# Mutational analysis of a nanobody against CD209 antigen-like protein E

The starting design is a 121-residue nanobody (VHH) that sits mainly against loops of its target, CD209 antigen-like protein E from Ovalentaria. All structures and outcomes described here are computational predictions, assessed at the binding interface, and none is measured.

Target sequence: LLCPTHWRYFKTKCYFVSTVKKNWTESRRACISEGADLVIINNHEEQSFVHGMLHKDQNAWIGLTDSLTEGVWMWVDKTPVTKSYWLPGQPNNYRGQDCGEMVQTDSGGKWNDDGCFSQQLWICEK

Starting design: QVQLQESGGGLVQAGGSLRLSCAASGTLPNIIMSGWYRQAPGKEREFVAAILYNGKIIYADSVKGRFTISRDNAKNTVYLQMNSLKPEDTAVYYCAVFRRNRDTGEIEGYWGQGTQVTVSS

Residues are numbered sequentially along each chain, without an antibody numbering scheme. In the binder's CDR1, M33 rests on target P80. In CDR2, L52 meets target T69, Y53 covers T69 and V72, and K56 hydrogen-bonds to the backbone of L68. In CDR3, F98 lies across target T79, P80 and T82, and I107 also meets T82. From the framework, Y37 hydrogen-bonds to the backbone of target K78, F47 packs against the same residue, and E44 forms a salt bridge with target K13.

Each trial mutates the incumbent, meaning the best design so far.

## Trial 1: R100H

If R100H is made, binding to the target is likely to be poorer. R100 in CDR3 only grazes target G71, yet the histidine variant cannot be placed reliably on the target. Histidine is shorter and mostly uncharged, but so marginal a contact does not explain the loss. R100 stays.

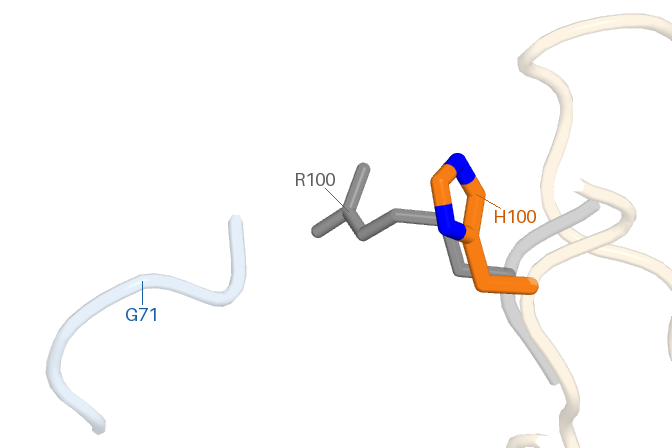
R100H beside target G71, with the old side chain in gray, the new one in orange and target residues in blue. These views use one predicted model apiece and draw its polar contacts as dashes; the description keeps to bonds found in a majority of the models.

## Trial 2: I32L and R102S

Relative to the incumbent, I32L with R102S is predicted to strengthen the association. I32 in CDR1 brushes target V72 and P80, whereas L32 makes no persistent contact. Position 102 in CDR3 has none before or after. The contacts do not account for the gain, and neither mutation can be credited alone. Both are carried forward.

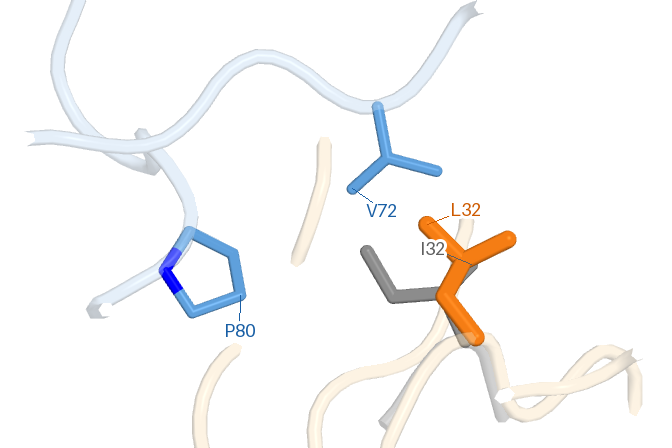
I32L with target V72 and P80.

## Trial 3: M33Y, I58L and F98H

Within the binder, combining M33Y, I58L and F98H greatly decreases predicted affinity. In the incumbent, M33 contacts target M74 and P80, I58 in CDR2 contacts L68, and F98 covers T79, P80 and T82. The variant has no dependable binding pose. Added bulk at 33 or polarity at 98 may disturb this largely nonpolar packing, but the three effects cannot be separated. None is kept.

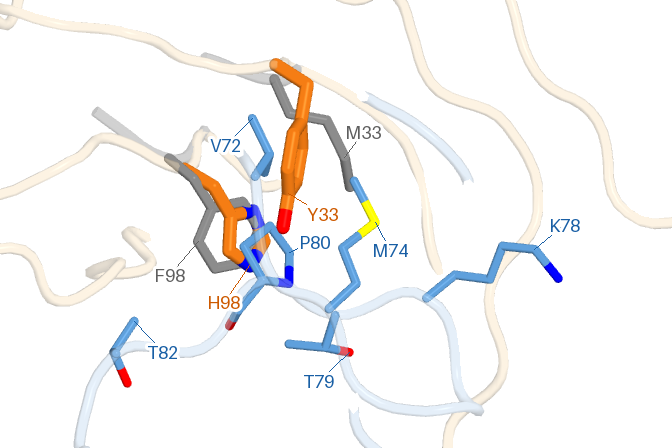
M33Y and F98H, superimposed on the incumbent's pose, with target V72, M74, K78, T79, P80 and T82.

## Trial 4: F98M

If F98M is made alone, binding is likely to be much poorer. With the ring over target T79, P80 and T82 removed, the model finds no convincing placement. Methionine is hydrophobic but flexible, which suggests that this site needs a flat aromatic face, a common partner for proline. F98 stays.

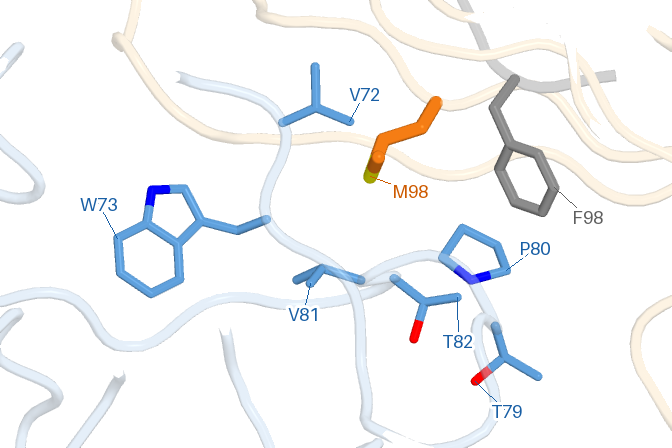
F98M with target V72, W73 and T79 through T82.

## Trial 5: N54H and F98V

Relative to the incumbent, N54H with F98V is predicted to weaken the association sharply. N54 in CDR2 only skims target T69, while F98 spans T79, P80 and T82. The variant's pose is uncertain. Valine is plausibly too small to replace the ring, although N54H may contribute. Both mutations are discarded.

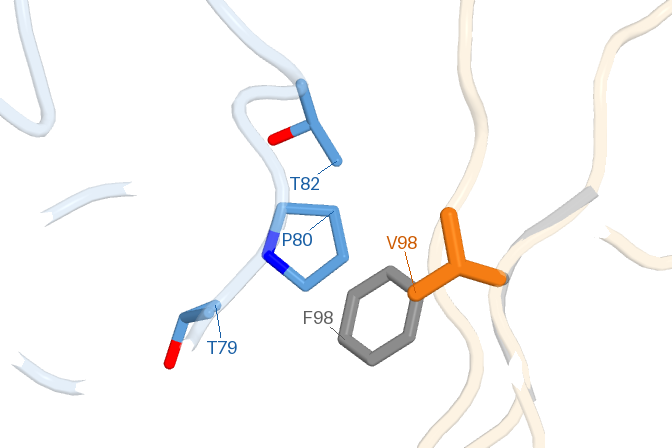
F98V, superimposed on the incumbent's pose, with target T79, P80 and T82.

## Trial 6: I57T, D103G and E106L

Together, I57T in CDR2 and D103G and E106L in CDR3 greatly decrease computed affinity. None of these positions holds a stable target contact in either design. Elsewhere, binder Y53 loses target T69 and binder I58 loses L68, while I107 regains its starting contact with T82. An indirect change in loop shape is possible, but cannot be assigned to one mutation. The incumbent stands.

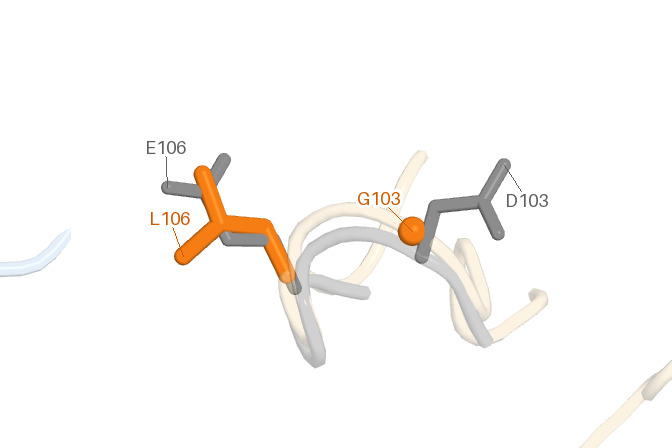
E106L and D103G, with no target residue near enough to be drawn.

## Trial 7: F98W

If F98W is made, binding is likely to be better. W98 keeps target T79 and P80 but gives up T82, against which binder I107 now packs. The broader indole ring probably covers the threonine and proline surface more effectively, consistent with the aromatic preference inferred from trial 4. W98 is carried forward.

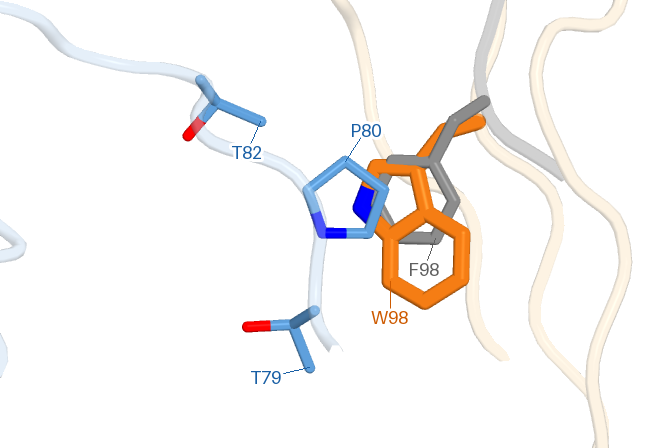
F98W with target T79, P80 and T82.

## Trial 8: W98F and E106T

Relative to the incumbent, W98F with E106T is predicted to weaken the association. Phenylalanine recovers target T82 alongside T79 and P80, but binder Y37 loses its packing against T79. Position 106 still has no lasting contact. The result agrees with the advantage of tryptophan isolated in trial 7, though an effect of E106T is not excluded. Neither is kept.

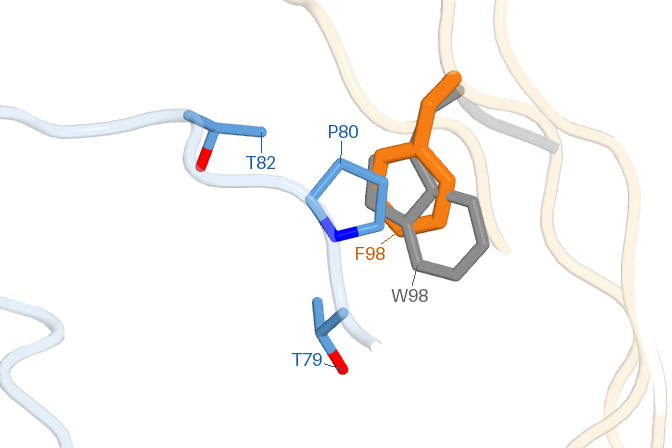
W98F with target T79, P80 and T82.

## Trial 9: Y53K

Within the binder, Y53K decreases predicted affinity. Y53 lies against target V72, whereas lysine finds no stable partner, and a new contact between binder L52 and target L68 does not compensate. A flexible, charged side chain appears to suit the valine surface less well than a ring does. Y53 stays.

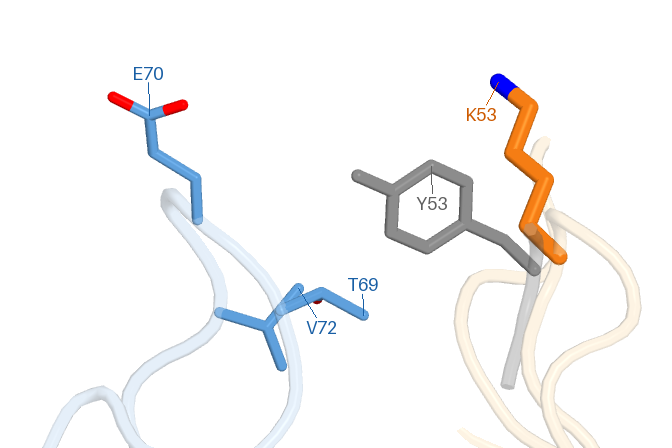
Y53K with target T69, E70 and V72.

## Trial 10: L52F, D103E and E106T

If L52F, D103E and E106T are made, binding is likely to be better. F52 retains leucine's contacts with target T69 and M74 and also reaches V72. Binder Y53 gains a hydrogen bond to the backbone of target E70, while I58 loses L68. Positions 103 and 106 do not engage the target in either design. Fuller packing by F52 is a plausible cause, but this trial does not isolate it. All three are carried forward.

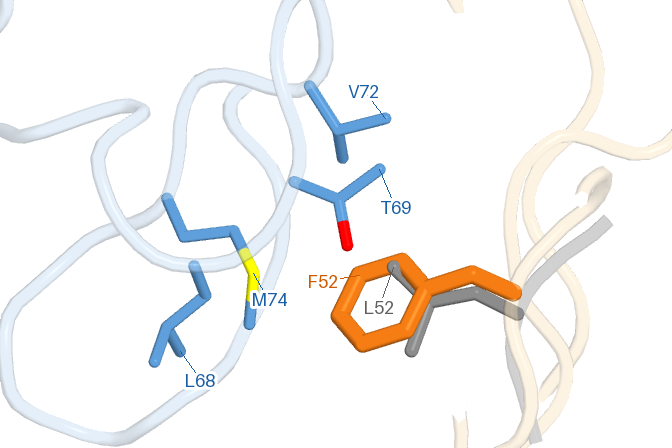
L52F with target L68, T69, V72 and M74.

## Trial 11: K56M, E108I and G109S

Relative to the incumbent, K56M, E108I and G109S together weaken the modelled association. M56 rests against target L68 but cannot donate lysine's hydrogen bond to its backbone. In CDR3, position 108 loses a faint contact with target T82, and position 109 keeps one. The missing hydrogen bond may be responsible, although the other mutations could share the effect. All are discarded.

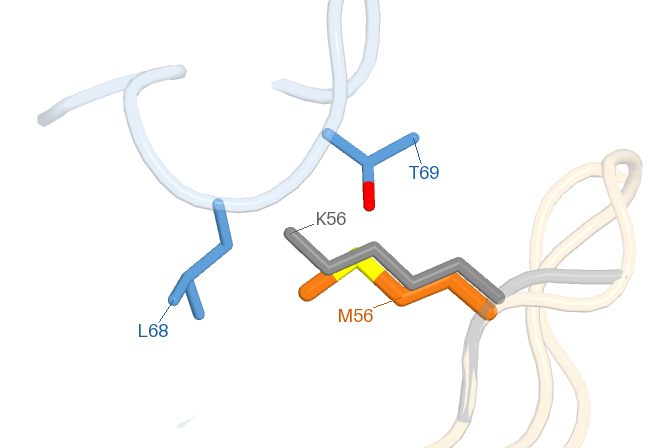
K56M with target L68 and T69.

## Trial 12: N54L and I107L

Within the binder, N54L with I107L decreases expected affinity. L54 loses the light contact with target T69. Where I107 packs against target T82, L107 only brushes P80, V81 and T82. Binder Y53 also loses T69, V72 and its hydrogen bond to E70, although L32 gains V72. Looser packing in either CDR2 or CDR3 could underlie the result. The incumbent stands.

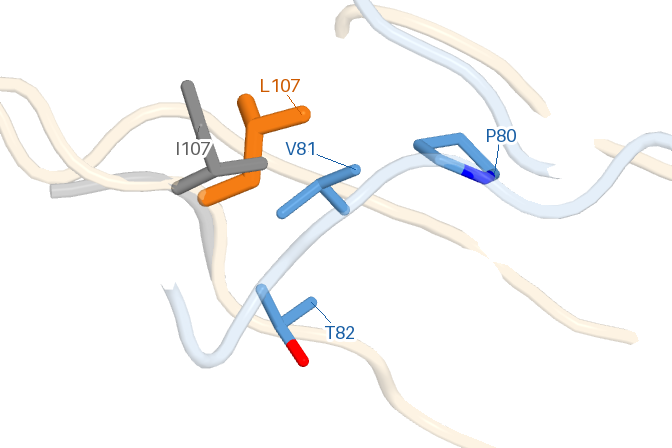
I107L with target P80, V81 and T82.

## Trial 13: Y53L

If Y53L is made, binding is likely to be poorer. Leucine preserves neither tyrosine's packing against target T69 and V72 nor the hydrogen bond to the E70 backbone, and neighbouring binder F52 loses V72. Taken with Y53K, this suggests that tyrosine's shape and hydrogen bonding matter, and that hydrophobicity alone is insufficient. Y53 stays.

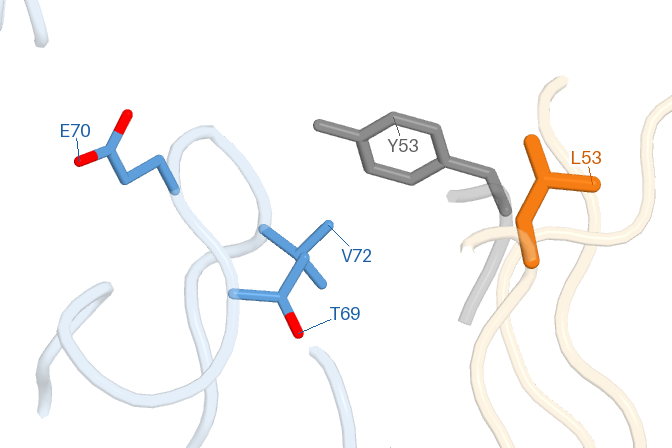
Y53L with target T69, E70 and V72.

## Trial 14: M33K, R100N and G109K

Relative to the incumbent, M33K, R100N and G109K are predicted to weaken the association greatly. M33 sits on target M74 and P80, while R100 and G109 only graze G71 and T82, respectively. The variant yields no trustworthy pose. Placing a charge against methionine and proline is probably costly, but M33K is not tested alone. None is kept.

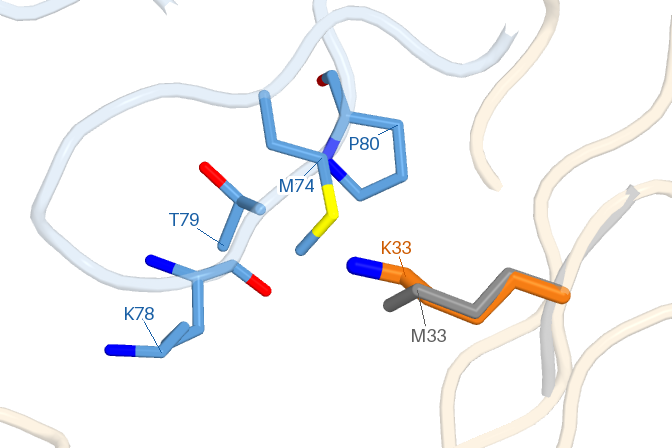
M33K, superimposed on the incumbent's pose, with target M74, K78, T79 and P80.

## Trial 15: F52L

Within the binder, F52L decreases predicted affinity. Leucine holds target T69 and M74 but no longer reaches V72. Binder Y53 loses its hydrogen bond to E70, and I58 regains L68. This reverses the contact changes of trial 10 with E103 and T106 still present, isolating a benefit of phenylalanine, which probably both fills the site and helps position Y53. F52 stays.

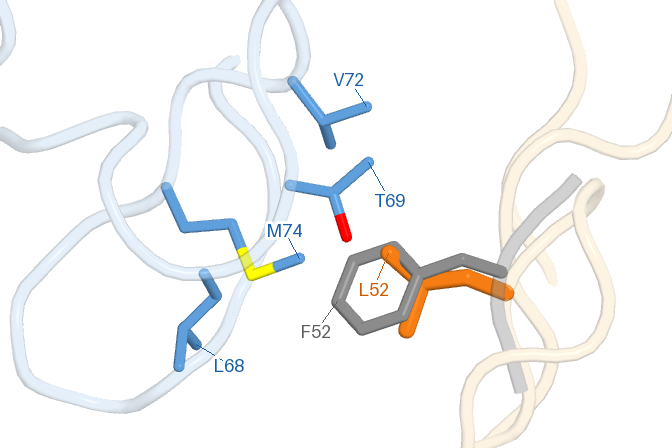
F52L with target L68, T69, V72 and M74.

## Final design and interface preferences

The best design is that of trial 10: QVQLQESGGGLVQAGGSLRLSCAASGTLPNILMSGWYRQAPGKEREFVAAIFYNGKIIYADSVKGRFTISRDNAKNTVYLQMNSLKPEDTAVYYCAVWRRNSETGTIEGYWGQGTQVTVSS

It carries I32L, L52F, F98W, R102S, D103E and E106T. It is predicted to bind far better than the starting design, and its interface is modelled with moderate confidence.

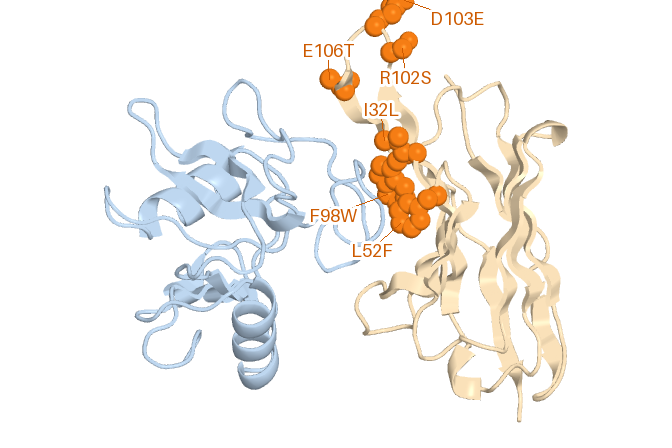
The final complex, with the target in pale blue, the binder in pale orange and side chains that differ from the start as orange spheres.

The predictions favor a binder that covers two patches in the target's loops between L68 and T82 with aromatic and other nonpolar side chains, supported by hydrogen bonds to the target backbone. At target T79 and P80, they favor a large aromatic residue at binder position 98, with tryptophan ahead of phenylalanine and methionine far behind. At target T69, V72 and M74, they favor phenylalanine over leucine at 52, and tyrosine over lysine or leucine at 53.

Binder M33 on target M74 and P80, K56 on the L68 backbone and I107 on T82 appear worth keeping, although each is mutated only in combination. Framework Y37 and F47 contact target K78 but are untested, and I58 also rests there in the final design. The predictions argue against nonaromatic residues at 52, 53 or 98 and, less certainly, against charge or added bulk at 33. Positions with little direct contact also need care, since both R100H and the combination of I57T, D103G and E106L lower predicted affinity.